Our target is a STAS domain-containing protein from Oceanospirillales, possibly just one domain of it, with this sequence: MNTVEVTAPGKIALKGAVDVDTAAELEVAGMALIDSQVSPLWEVDLSAVTRADSAALALLLSWMRDAGNKQIGLTFTGFPDELMALAGVCGVDSLLPMA

And here is the 118-residue nanobody we start from: QVQLQESGGGLVQAGGSLRLSCAASGTISGDYNMGWYRQAPGKEREFVATINQGGSTMYADSVKGRFTISRDNAKNTVYLQMNSLKPEDTAVYYCAVIILGIHPELYWGQGTQVTVSS

Let's look at the site, numbering each chain sequentially rather than by an antibody scheme. The target's P40 and L41 form a nonpolar patch, covered by the binder's framework residues Y37 and W108 and by I98, P104 and L106 from CDR3. The target's Q71 sits in a loop and hydrogen-bonds with CDR2. Near the target's C-terminus, the backbone of M98 bonds with I102 and H103 of CDR3.

The structures here are computer models, and every binding effect is predicted from them rather than measured. We compare each candidate with the reference, meaning the best design so far.

We begin with N33Q/M58H, which ranks far worse than the starting design. N33 in CDR1 only grazes the target's Q71, while M58 in CDR2 lies against the target's K70. With both replaced, the nanobody cannot be placed reliably, and we can't say which mutation is responsible. We keep neither.

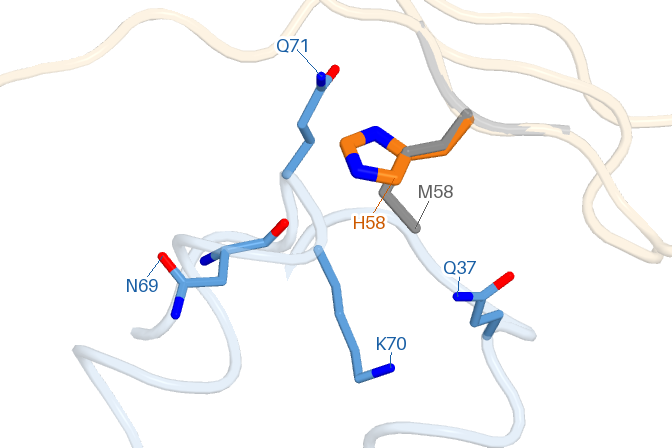
M58H laid onto the earlier pose, with the old side chain gray, the new one orange, and target residues Q37, N69, K70 and Q71 blue. Here and below, any dashes link polar atoms that lie close in one sampled model; the text follows the consensus of the predictions, so the two can differ.

Next is I98V, and computed binding goes up. Isoleucine at this CDR3 position rests on the target's P40, and valine touches both P40 and L41. Valine is still branched and nonpolar but has one carbon fewer, so it may settle more comfortably against the patch. This candidate becomes the reference.

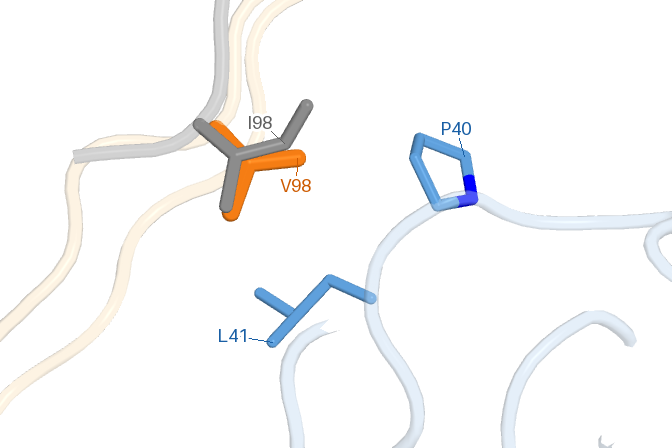
I98V beside the target's P40 and L41.

I51N is predicted to be severely damaging. I51 in CDR2 hydrogen-bonds to the target's Q71 through its backbone, which asparagine could also do, yet no dependable complex emerges. The side chain here usually points into a nanobody's core, so a polar replacement may unsettle the loop. Isoleucine stays.

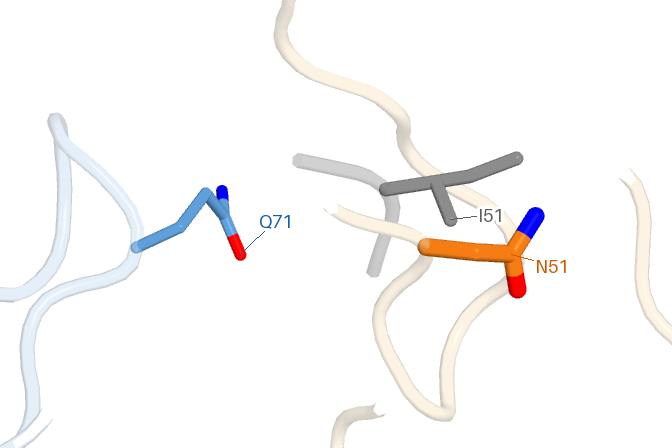
I51N with the target's Q71.

With L106K, computed binding goes down sharply. L106 in CDR3 covers the target's P40 and L41, and the lysine version finds no convincing way to dock. A likely reason is that burying a charge is costly, and those hydrocarbon side chains offer nothing to offset it. We keep leucine.

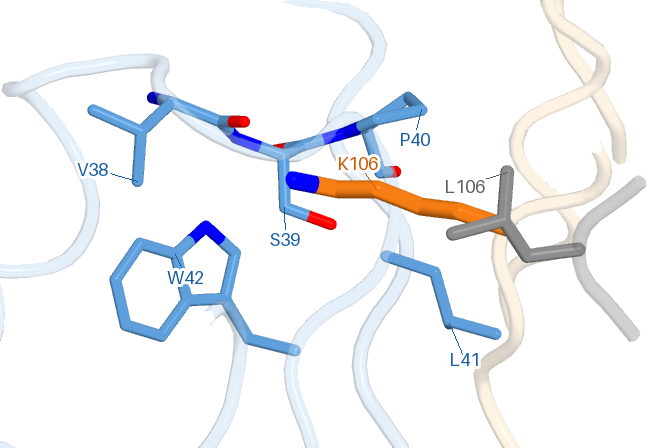
L106K laid onto the earlier pose, with target residues V38 through W42.

What about T57S? It ranks about level with the reference. Threonine and serine alike only brush the target's Q71, so the methyl group removed from this CDR2 residue seems to contribute little. The reference is unchanged.

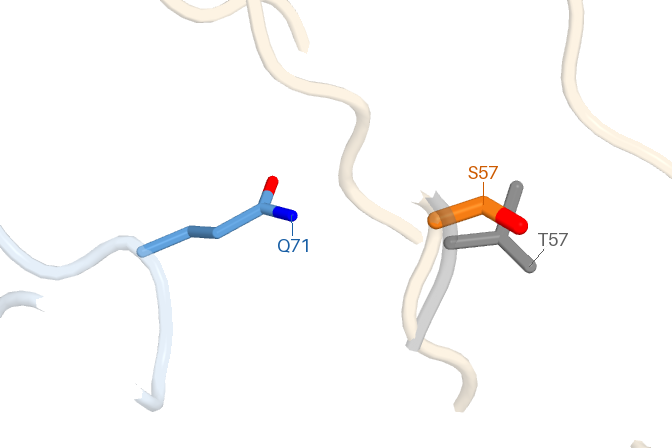
T57S near the target's Q71.

One residue along, M58P is expected to reduce affinity greatly. Methionine leans on the target's K70, whereas the proline candidate has no trustworthy bound arrangement. Proline gives up that long side chain, restricts the backbone and lacks an amide hydrogen, any of which could disturb this end of CDR2. We set it aside.

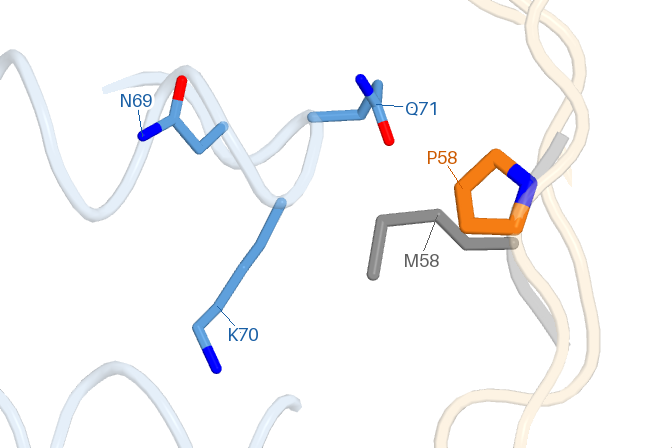
M58P with the target's N69, K70 and Q71.

In CDR3, G101S/I102L is predicted to be tolerated, with no clear gain. Binder residue 101 skims the target's P97 before and after, and leucine keeps the main-chain hydrogen bond that I102 makes with the target's M98. A bond between backbones needs no particular side chain, which may explain the indifference. Neither mutation is carried forward.

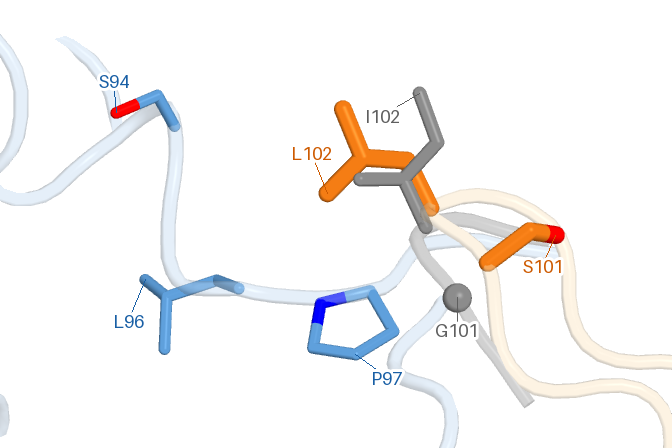
G101S/I102L alongside the target's S94, L96 and P97.

Now take N52Q/H103I, which ranks much worse. In the reference, N52 of CDR2 lies against the target's Q71 and bonds to it through its own backbone, while H103 bonds to the backbone of the target's M98. The candidate yields no reliable pose. Separate parts of the interface change at once, so we can't divide the blame, and both mutations are dropped.

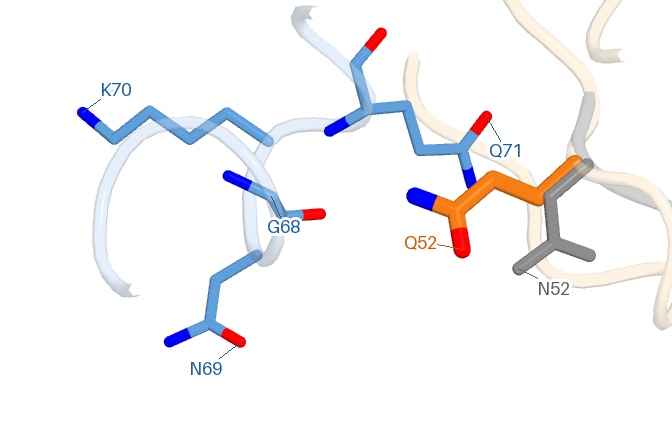
N52Q laid onto the earlier pose, with target residues G68 through Q71.

T50S is expected to hurt a great deal. T50 in CDR2 both hydrogen-bonds to the target's Q71 and presses against it, and with serine the docking becomes uncertain. The hydroxyl is still there, so perhaps threonine's methyl group fills space and holds it in position. Notice that the same substitution makes little difference at binder position 57. T50 stays.

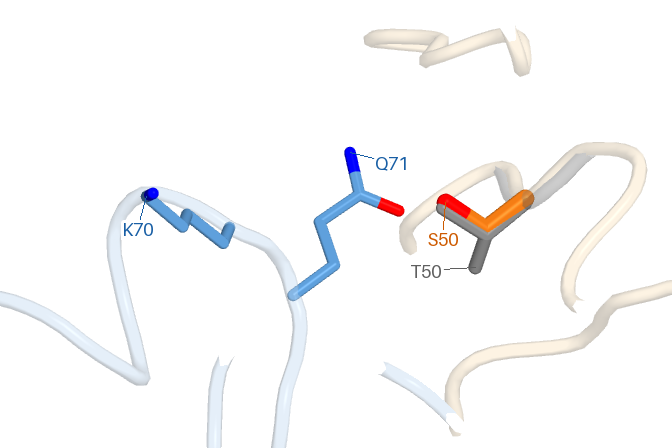
T50S laid onto the earlier pose, beside the target's K70 and Q71.

For H103F, computed binding falls steeply. Histidine hydrogen-bonds to the backbone of the target's M98, and the phenylalanine candidate gives no credible complex. Phenylalanine offers a ring without histidine's nitrogens, which suggests that this CDR3 position depends on polar bonding. We retain histidine.

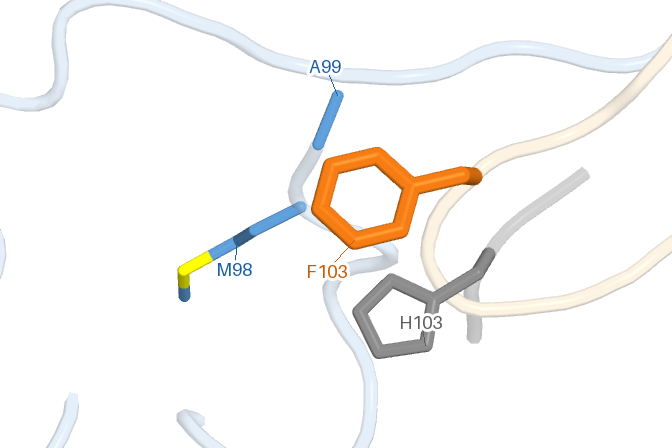
H103F with the target's M98 and A99.

Back in CDR2, N52R ranks worse. Arginine preserves asparagine's packing and backbone bond with the target's Q71 and adds a hydrogen bond to the backbone of the target's G68. The binder's S56 also gains a bond to Q71. So the contacts don't explain the decline, and extra hydrogen bonds are no guarantee of a better prediction. The reference stands.

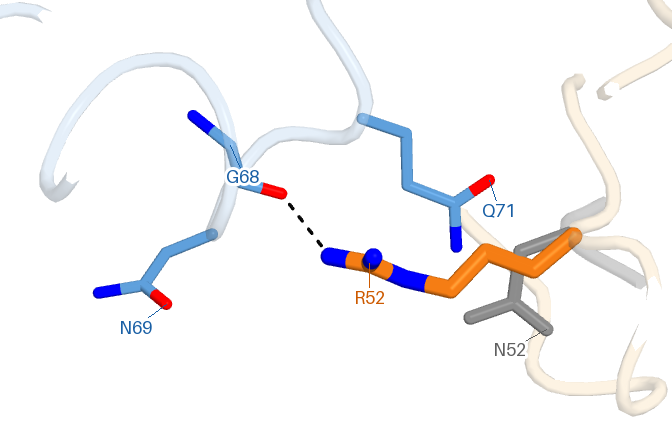
N52R with the target's G68, N69 and Q71.

Over in CDR1, N33F is predicted to be advantageous. Where asparagine hardly reaches the target's Q71, phenylalanine lies against P40, Q71 and I72, plausibly filling a gap between the nonpolar patch and the Q71 loop. The surroundings adjust as well: the binder's F47 shifts from the target's Q37 to V38, and the binder's T50 and I51 lose their hydrogen bonds to Q71. N33F joins I98V in the reference.

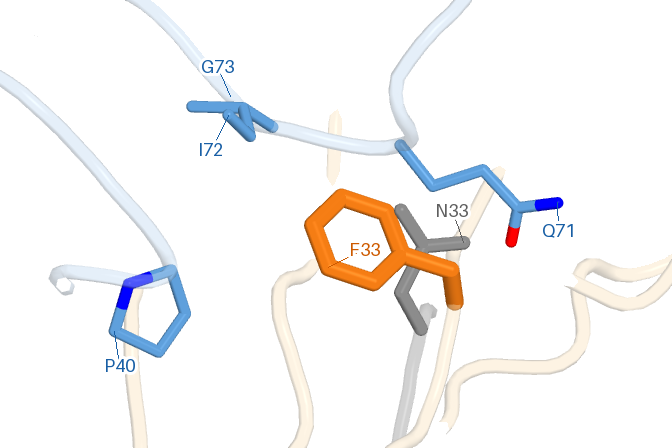
N33F among the target's P40, Q71, I72 and G73.

Then comes M58K/I102Q, which is expected to enhance affinity. M58 by now touches the target's K70 and Q71; lysine keeps the Q71 contact and hydrogen-bonds to the backbone of the target's N69. Glutamine at 102 retains the main-chain bond with the target's M98 and adds a bond to the backbone of its L96. The binder's T50 also recovers its bond to Q71. Long polar side chains may suit these stretches of exposed backbone, though this candidate can't separate their contributions. Both mutations enter the reference.

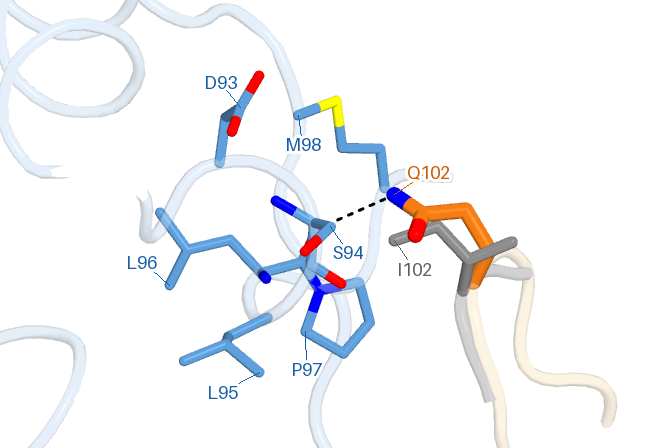
I102Q with target residues D93 through M98.

Q102G leaves computed binding about where it is. Glycine loses the bond to the target's L96 but holds on to the backbone pairing with M98. The glutamine side chain therefore looks dispensable, which points indirectly to M58K as the larger part of the previous gain. The reference keeps Q102.

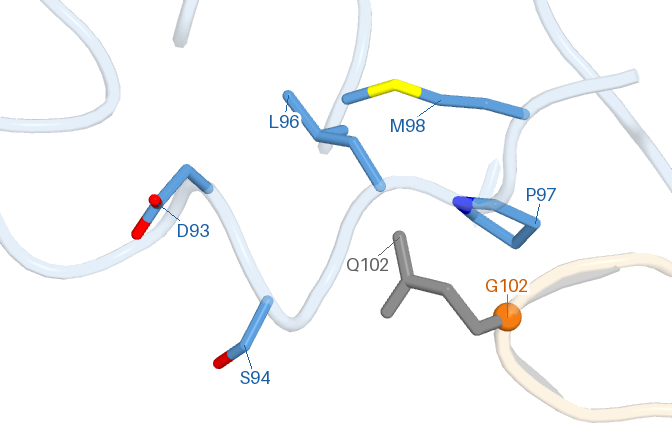
Q102G with the target's D93, S94, L96, P97 and M98.

How does F33W fare? It ranks far below the reference. Phenylalanine at this stage contacts the target's Q71 and I72, and so does tryptophan, so the contacts alone don't account for the drop. One possibility is that the larger ring system is too bulky for the space. We stay with phenylalanine.

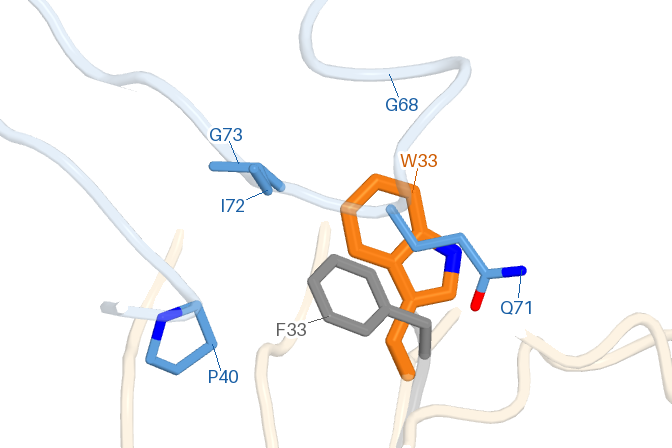
F33W among the target's P40, G68, Q71, I72 and G73.

V98L is predicted to be damaging. The binder's valine meets both P40 and L41 on the target, while leucine meets only L41. Leucine is longer and branches farther from the backbone, a shape that probably matches this patch less well. Valine is kept.

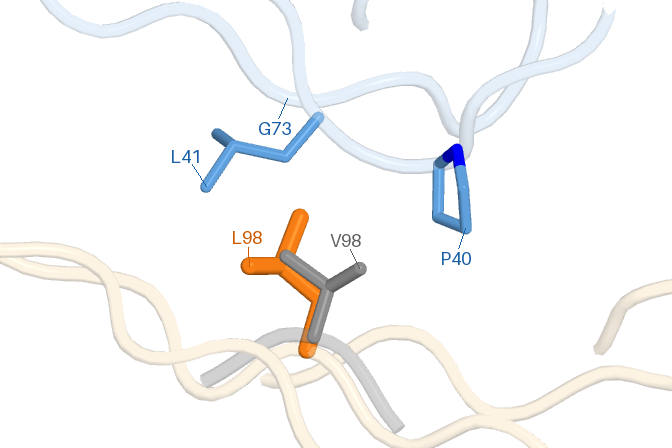
V98L beside the target's P40, L41 and G73.

With V98I, which restores the starting residue, computed binding goes down. This time isoleucine touches both the target's P40 and L41, as valine does, and the binder's I51 regains its backbone bond to the target's Q71. Simply reaching L41 cannot be the explanation for valine's advantage, then, and its smaller size is the more consistent reading. The reference holds.

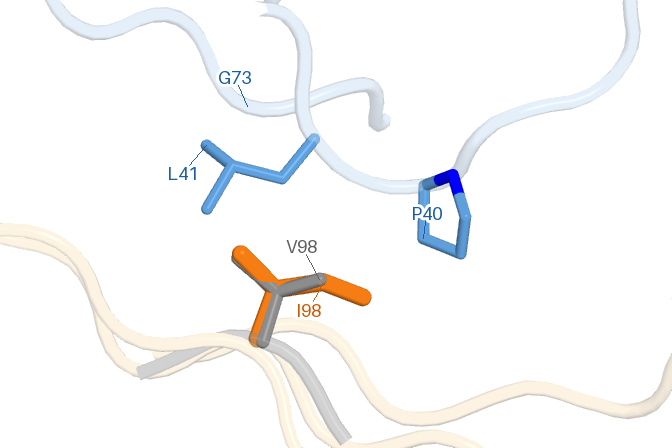
V98I beside the target's P40, L41 and G73.

T57A is expected neither to help nor to hurt. Alanine, like threonine, makes only glancing contact with the target's Q71. Together with the serine result, this suggests that neither the hydroxyl nor the branching matters much here. We leave T57 in place.

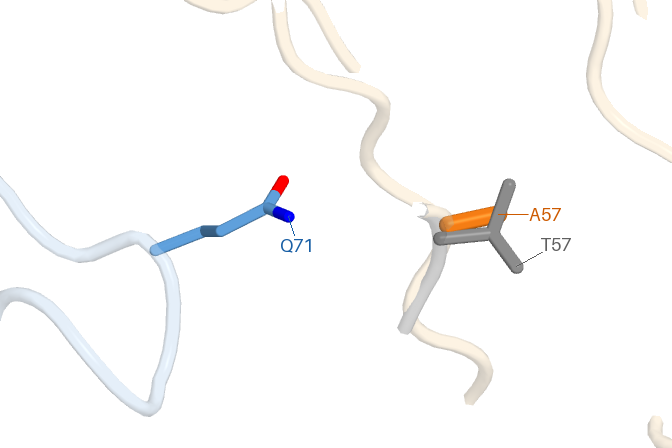
T57A near the target's Q71.

The best design overall carries N33F/M58K/I98V/I102Q. It ranks far better than the start, and its interface is predicted with confidence. Here is its sequence: QVQLQESGGGLVQAGGSLRLSCAASGTISGDYFMGWYRQAPGKEREFVATINQGGSTKYADSVKGRFTISRDNAKNTVYLQMNSLKPEDTAVYYCAVVILGQHPELYWGQGTQVTVSS

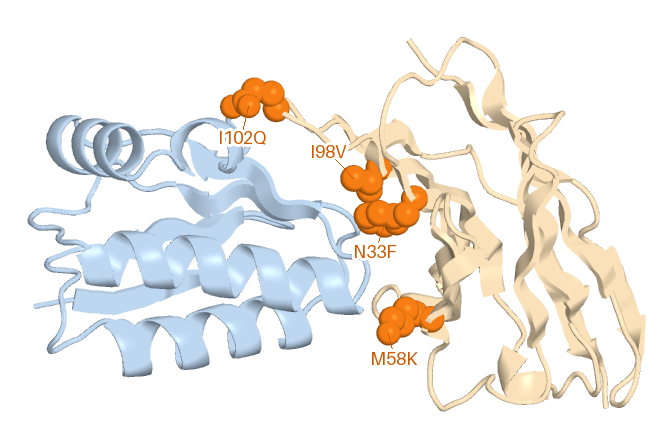
The whole final complex, with the target pale blue, the binder pale orange, and the side chains of N33F/M58K/I98V/I102Q as orange spheres.

So what does this target want from a binder? Over its V38, P40 and L41, the predictions favor a closely fitted, largely nonpolar surface, which the binder supplies with Y37, F47, W108, P104, L106 and V98. Of these, only 98 and 106 are varied here: a compact valine does best at 98, and leucine does far better than lysine at 106.

Around the target's Q71, they favor phenylalanine at binder position 33, with T50, I51 and N52 preserved in CDR2. Lysine at 58, reaching the backbone of the target's N69, probably helps, although it is never tested alone. At the target's M98, they favor hydrogen bonds to the backbone, from the binder's H103 and from the main chain of residue 102. The side chains at binder positions 57, 101 and 102 appear forgiving, at least for the substitutions we have seen.

The predictions argue against extra bulk at binder positions 33 and 98, serine at 50, asparagine at 51, arginine at 52, proline at 58, a nonpolar residue at 103 and a positive charge at 106. What they favor overall is nonpolar side chains of just the size the space allows, flanked by polar groups that meet the target's Q71 and its exposed backbone.